The target was the ribosome maturation factor RimM from Chloroflexota.

Target sequence: MSNPNDPTPENQDSGSPIPGEPEFLAVGKLLRTHGLHGEMHLALWTDFPERLQPGVQVYVGKAHQPVHIKNLRGAEDDPLIAFAEFDNREDAAQFRNQVVFVRTADLPPLPDDEIYLHQLIGLRVVQDEDGAALGVLAEILETGANDVFLVRRENGPDLLLPDIDSVILKINLDQGEIRVHLLPGLLPEV

Starting minibinder sequence: GLRLQQALRFIANSGEPYIFMKFRDDDGRTVYLYAKLDADGEADPDTVEEVDRNAHKKPLVRRRRR

This is the structural model for those sequences.
């Protein structure tokens, strides 16, 4: 949808969030230290870990303290991270149990056929057949199968829609809407 | 205990049938459970899992666009 050749000006609100989008996104949690040189075990929460490479600026803790990744290594299920600013065990230990964030404005563009889940929160949910507004997407509930979109309605109970091809028909970020098909029985009784 | 409020049966994109259940606990909190369905259409108790309500708060989670 977006033109990838569009210039990326530094003044495109890199420090100002888009309405409804958080300024910082949690990507993991720092656990115990490993070794003497500032490495820490990382509980990694993102499907997108290749963006956590040496030199990348991230933010730690509630204060969003900026730091730079020195390395990220180790087994896929037990990664180790170190930061350039804190390369010994004593300094690193102060960040135990703190969350690592990335700034939303620093996210790279995605391929045209992908979107981030957080971009869906707050979008209008409309019925494709007649354009009727159903509500706004408030939560995405993770399952072992397809996730479930929780749609908050102005009047009535929350609507629970499976994220499957027959129900979620089109996601249009530019127009701020998700078009859906309501299978029989999906609307709760009023 | 958990009090069942709603149960919805879906067919995943994979073709696998599953059930999504909304419960209310004794403290009034909402809990969601998920399970796979067996060949008889019944919940497979070995697959029951609590649903994670924070998927959209996990950053950099990507979804294919249609």
């Amino acid at each position: 949808m977006s033109n990838p050749n569009d210039p990326t000006p530094e003044n495109q609100d890199s420090g100002s969030p888009i309405p409804g989008e958080p300024e910082f996104l949690a990507v993991g949690k720092l656990l115990r230290t490993h070794g003497l040189h500032g490495e820490m075990h990382l509980a990694l929460w993102t499907d997108f870990p290749e963006r956590l490479q040496p030199g990348v600026q991230v933010y730690v803790g509630k204060a969003h303290q900026p730091v730079h990744i020195k390395n990220l290594r180790g087994a896929e299920d037990d990664p180790l991270i170190a930061f350039a600013e804190f390369d010994n065990r004593e300094d690193a230990a102060q960040f135990r149990n703190q969350v690592v964030f990335v700034r939303t404005a620093d996210l790279p563009p995605l391929p045209d056929d992908e979107i981030y889940l957080h971009q869906l929160i707050g979008l209008r949910v409309v019925q494709d057949e007649d354009g009727a507004a159903l509500g706004v997407l408030a939560e995405i509930l993770e399952t072992g199968a397809n996730d479930v979109f929780l749609v908050r309605r102005e009047n009535g109970p929350d609507l629970l829609l499976p994220d499957i091809d027959s129900v979620i028909l089109k996601i249009n970020l530019d127009q701020g809407e998700i078009r859906v098909h309501l299978l029989p029985g999906l609307l709760p009784e009023v | 205990g958990l009090r069942l409020q709603q149960a919805l049966r879906f067919i995943a994109n994979s073709g696998e049938p599953y059930i999504f259940m909304k419960f209310r606990d004794d403290d009034g909190r909402t809990v969601y459970l998920y399970a796979k369905l067996d060949a008889d259409g019944e919940a497979d108790p070995d697959t029951v899992e609590e649903v994670d309500r924070n998927a959209h708060k996990k950053p950099l989670v990507r979804r294919r666009r249609r």

All structures and outcomes described here were computed rather than measured, and real binding may differ.

The first step changed binder Val51 to Asn, replacing a loop residue that rested against Leu141 and Thr143 of the target. Predicted affinity fell sharply, and the starting design remained the baseline. The variant could not be placed reliably on the target, so its contacts were unknown. A polar amide was probably a poor substitute for a small hydrophobic group beside Leu141.

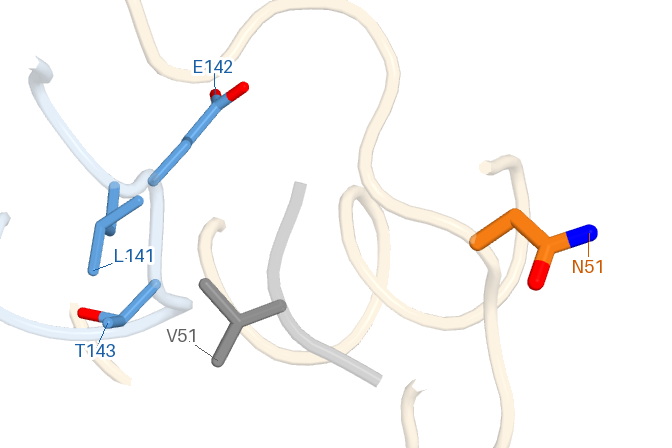
Val51 to Asn, overlaid on the earlier pose, with the old side chain in gray, the new one in orange and target Leu141, Glu142 and Thr143 in blue. Throughout, dashed lines are the polar contacts of just the one model drawn; the text goes by what most predictions agree on, which may be fewer bonds.

The second step changed Lys22 to Gln in the binder's second strand, where the lysine had no consistent contact with the target. This substitution was predicted to be highly advantageous and became part of the baseline. The glutamine only grazed target Leu160, but the binder shifted its pose. Binder Gln6 gained a hydrogen bond to the backbone of target Asp158 and contact with Leu160, and binder Leu8 reached target Val148, while binder Phe10, Tyr32 and Tyr34 lost some packing. The benefit therefore seemed indirect, perhaps because removing a charge near Leu160 let the strands settle better on this hydrophobic surface.

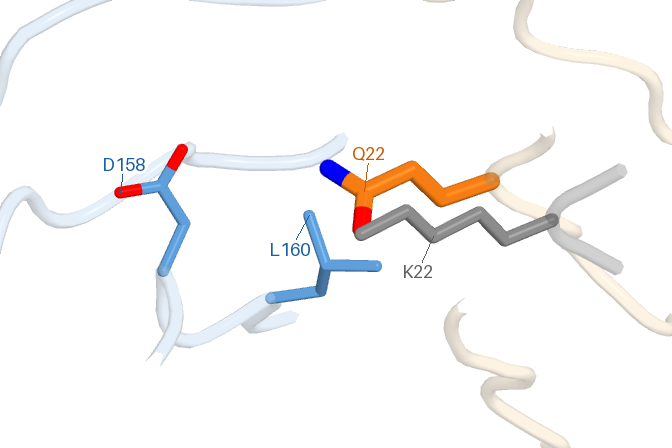
Lys22 to Gln, with target Asp158 and Leu160.

Binder Val51, which now touched only target Leu141, was next changed to Trp. Predicted affinity fell, and valine was retained. The tryptophan kept the Leu141 contact and hydrogen-bonded to the backbone of target Glu142, but the pose moved. Although the binder's C-terminal tail gained contacts, its Tyr34 parted from target Gly144 and its Arg53 from Leu141. The bulky ring may have fitted only at its neighbours' expense.

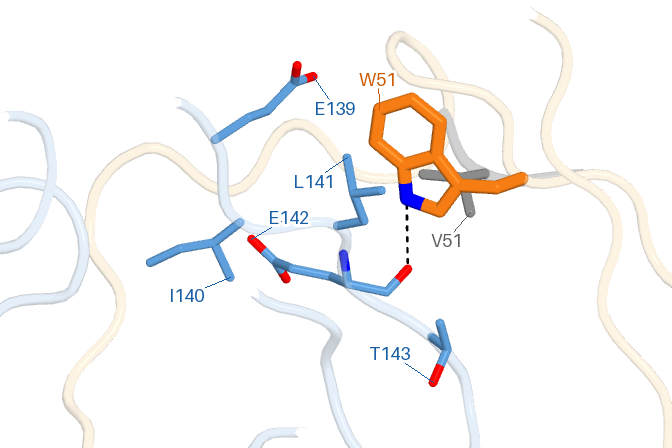
Val51 to Trp, with the target segment from Glu139 to Thr143.

The fourth step changed Tyr18 to Asp in the binder's second strand, where the aromatic ring lay against target Ala145. The substitution was predicted to be severely damaging and was discarded. No dependable model of the complex emerged. A short, charged side chain presumably could not cover the alanine as the ring had, and would have been costly to shield from water.

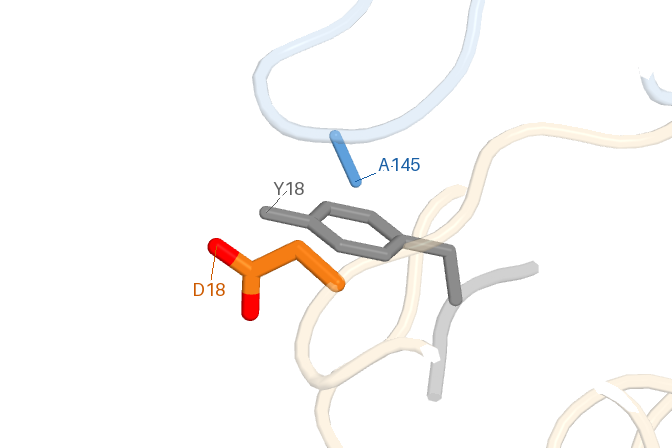
Tyr18 to Asp, with target Ala145.

In the binder's first strand, Ala12 made only glancing contact with target Ala145 and Asn146. When it was changed to Leu, predicted affinity fell steeply, so the baseline stood. Leucine packed against both target residues, but the adjacent binder Asn13 lost its packing and backbone hydrogen bond with Asn146, and binder Leu8 lost target Val148. The extra bulk apparently displaced interactions worth more than those it supplied.

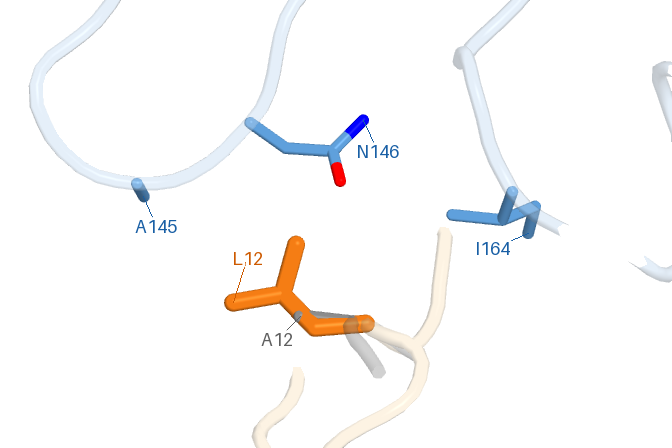
Ala12 to Leu, with target Ala145, Asn146 and Ile164.

The sixth step changed Leu60 to Val in the binder's tail, where the leucine brushed target Thr46, Asp47 and Tyr116. Predicted affinity was essentially unchanged, and the substitution was not carried forward. Valine lay against target Leu117, and the two residues formed a backbone hydrogen bond. The contacts did not explain why this closer association brought no gain.

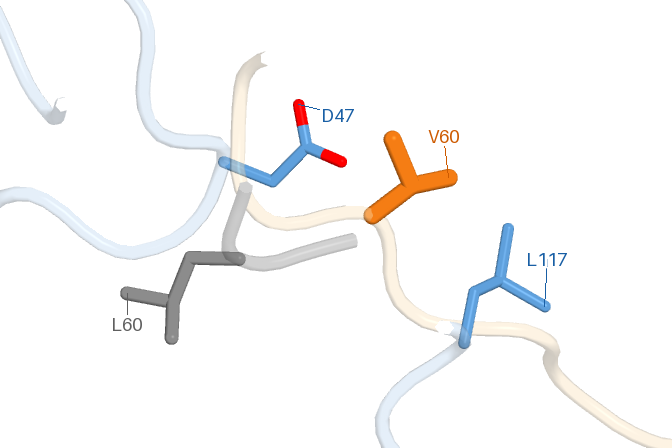
Leu60 to Val, with the old binder overlaid on the new pose beside target Asp47 and Leu117.

Binder Tyr18, the residue covering target Ala145, was then changed to Trp. A large fall in predicted affinity followed, and tyrosine stayed. Tryptophan still touched Ala145, but the pose shifted. Together with the aspartate result, this suggested that the site depended on the particular size and shape of tyrosine, and that aromatic character alone was insufficient.

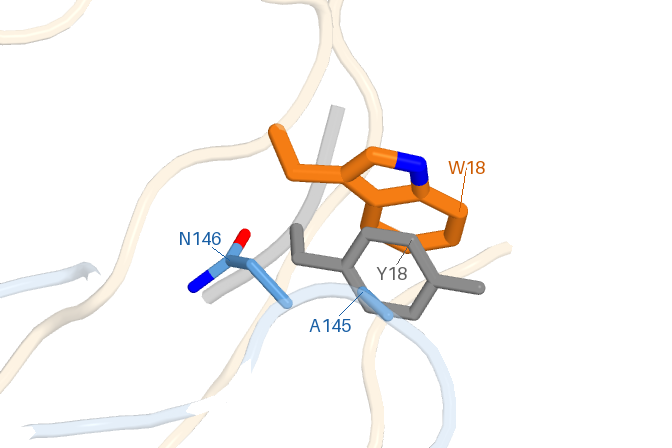
Tyr18 to Trp, with target Ala145 and Asn146.

The eighth step changed binder Leu60 to Lys, again replacing the side chain that lightly touched target Thr46, Asp47 and Tyr116. Predicted affinity rose, and this variant became the baseline. Like valine, lysine packed against target Leu117 and paired with its backbone, but it also contacted Asp47 and formed a salt bridge with target Glu142. Nearby, the backbone of binder Pro59 hydrogen-bonded to Thr46, and binder Val61 met target Ile115. Since valine had engaged Leu117 without benefit, the likelier source of the gain was a long, positive side chain between acidic residues.

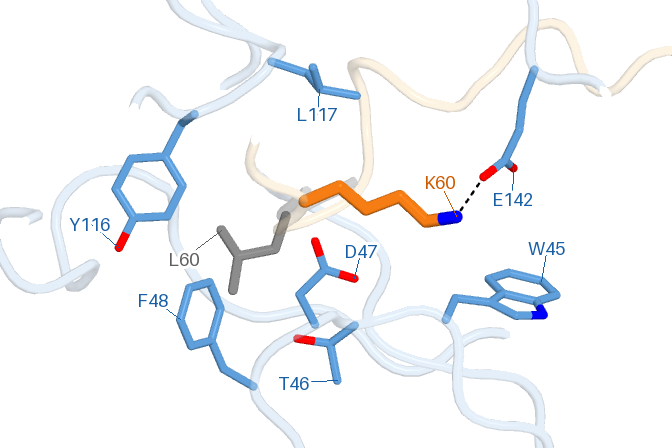
Leu60 to Lys, with target residues including Thr46, Asp47, Leu117 and Glu142.

Next came Phe20 to Tyr in the binder's second strand, where the ring sat among target Leu141, Thr143, Val148 and Leu160. The added hydroxyl was predicted to be damaging and was not kept. Tyrosine hydrogen-bonded to Thr143 and the backbone of target Asn146 and still packed against Thr143 and Val148, but it lost both leucines. The polar bonds probably failed to repay that loss of hydrophobic contact.

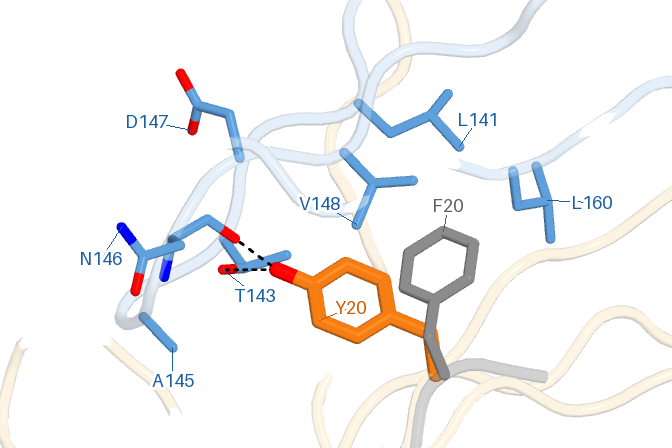
Phe20 to Tyr, with target residues including Leu141, Thr143, Asn146, Val148 and Leu160.

The tenth step changed Phe10 to Tyr in the binder's first strand, at a ring resting on target Pro162. This was predicted to be tolerated, with no clear gain, and the baseline kept phenylalanine. Tyrosine preserved the proline contact and also reached target Ile164. Unlike position 20, this site appeared to have room for a hydroxyl without sacrificing its original packing.

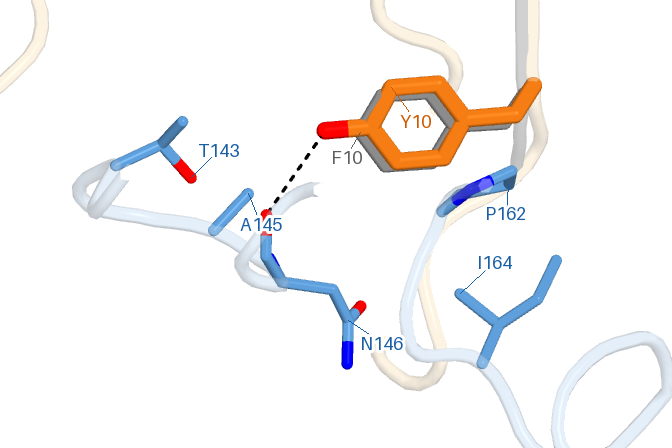
Phe10 to Tyr, with target residues including Asn146, Pro162 and Ile164.

Val51 to Asn was then tested on the current baseline, in which the binder's valine still leaned on target Leu141. Predicted affinity fell, though less severely than in the first step, and the substitution was set aside. Asparagine hydrogen-bonded to the backbone of target Glu142 but gave up Leu141. Binder Lys58 gained a salt bridge to Glu142, whereas binder Asn13 and Pro59 lost hydrogen bonds to target Asp165 and Thr46, respectively. All the results at position 51 were consistent with a preference for a compact hydrophobic side chain.

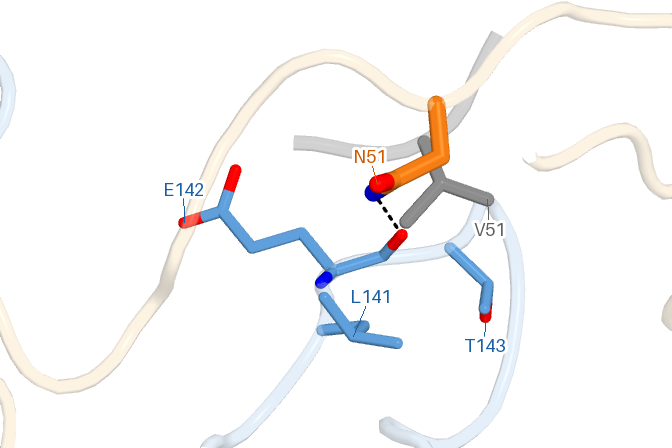
Val51 to Asn, with target Leu141, Glu142 and Thr143.

The twelfth step changed Arg63 to Val at a binder tail position that only skimmed target Asp113. Predicted affinity held about level, leaving the baseline as it was. Valine touched Asp113 just as lightly, while binder Thr30 gained a backbone hydrogen bond to target Asp13 and binder Lys60 packed against target Glu142. The arginine had probably contributed little in this pose.

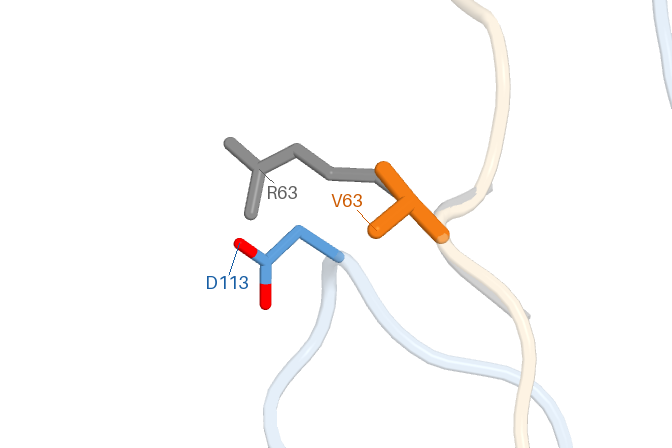
Arg63 to Val, with target Asp113.

The neighbouring binder residue, Arg62, was changed to Tyr. The arginine had paired with the backbone of target Ile115, lain against Ile115, Leu117 and Ile171, and formed a salt bridge with Asp163. The substitution was predicted to be advantageous and entered the baseline. Tyrosine kept the backbone pairing, nestled among target Leu117, Leu120, Phe149, Asp163 and Ile171, and replaced the salt bridge with a hydrogen bond to Asp163. Contacts around binder Pro59 and Val61 rearranged, and binder Asn13 gained a hydrogen bond to target Asp165. The ring likely filled this largely hydrophobic pocket better while still offering the aspartate a polar partner.

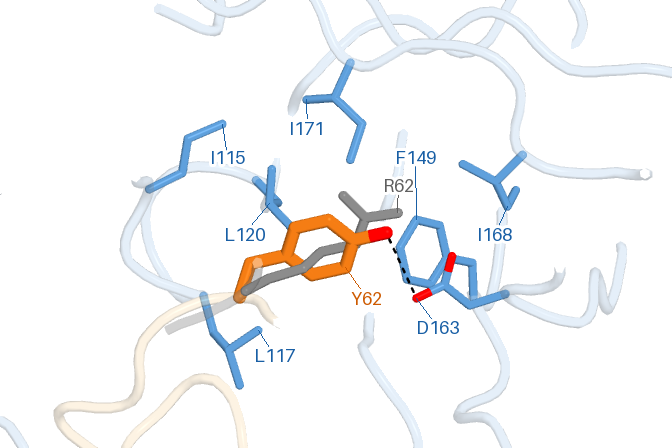
Arg62 to Tyr, with target residues including Ile115, Leu117, Leu120, Phe149, Asp163 and Ile171.

The fourteenth step changed Tyr34 to Val in the binder's third strand. The tyrosine had covered target Thr143 and Gly144 and hydrogen-bonded to the glycine's backbone. The smaller residue was predicted to be tolerated, but offered no advantage and was not adopted. Valine retained only the Thr143 contact, which suggested that the interactions with Gly144 were dispensable.

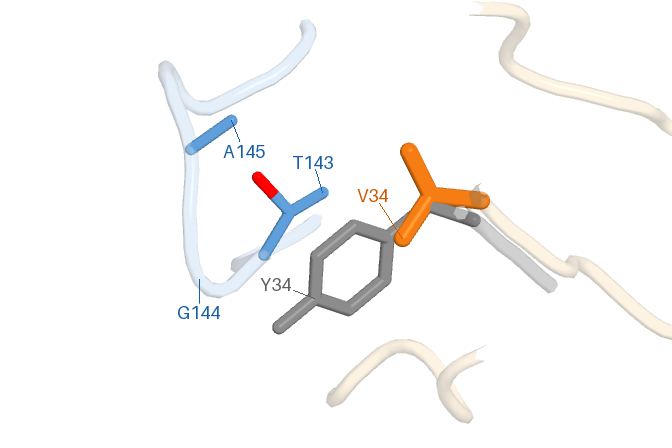
Tyr34 to Val, with target Thr143, Gly144 and Ala145.

Ala7, a residue of the binder's first strand in marginal contact with target Glu189, was then changed to His. Predicted affinity scarcely moved, and alanine remained. Histidine found no lasting partner on the target, and binder Arg63 lost a salt bridge that it made with target Asp47 in this baseline. Position 7 seemed to lie outside the main interface.

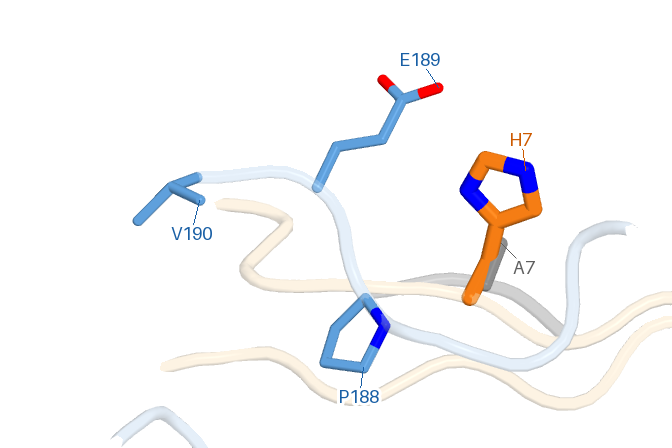
Ala7 to His, with target Pro188, Glu189 and Val190.

The best design overall combined Lys22 to Gln, Leu60 to Lys and Arg62 to Tyr. Its predicted affinity was far above that of the starting design, and its interface was modelled with confidence.

Final sequence: GLRLQQALRFIANSGEPYIFMQFRDDDGRTVYLYAKLDADGEADPDTVEEVDRNAHKKPKVYRRRR

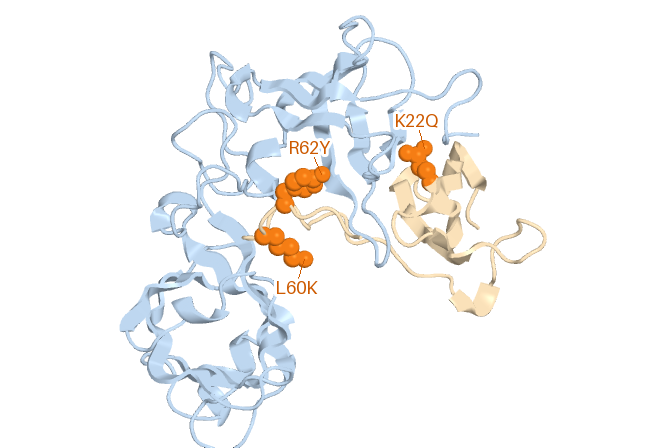
The final complex, with the target in pale blue, the binder in pale orange and the side chains that differ from the start as orange spheres.

Overall, the predictions favored a binder whose strands fitted closely over the target's Leu141, Ala145, Val148, Leu160 and Pro162. On the binder, this meant phenylalanine at position 20, tyrosine at 18, either of those rings at 10, a small residue at 12 and a compact hydrophobic one at loop position 51. Neutral glutamine was strongly preferred to lysine at 22, and Asn13 supplied hydrogen bonds to target Asn146 and Asp165. In the tail, the predictions favored backbone pairing with target Ile115 and Leu117, a positive side chain at binder position 60 near target Asp47 and Glu142, and tyrosine at 62 in the pocket beside target Phe149 and Asp163. Binder positions 7, 34 and 63 accepted the replacements tested. The changes to avoid were extra bulk at 12, 18 or 51 and greater polarity at 18, 20 or 51, even where these brought new hydrogen bonds.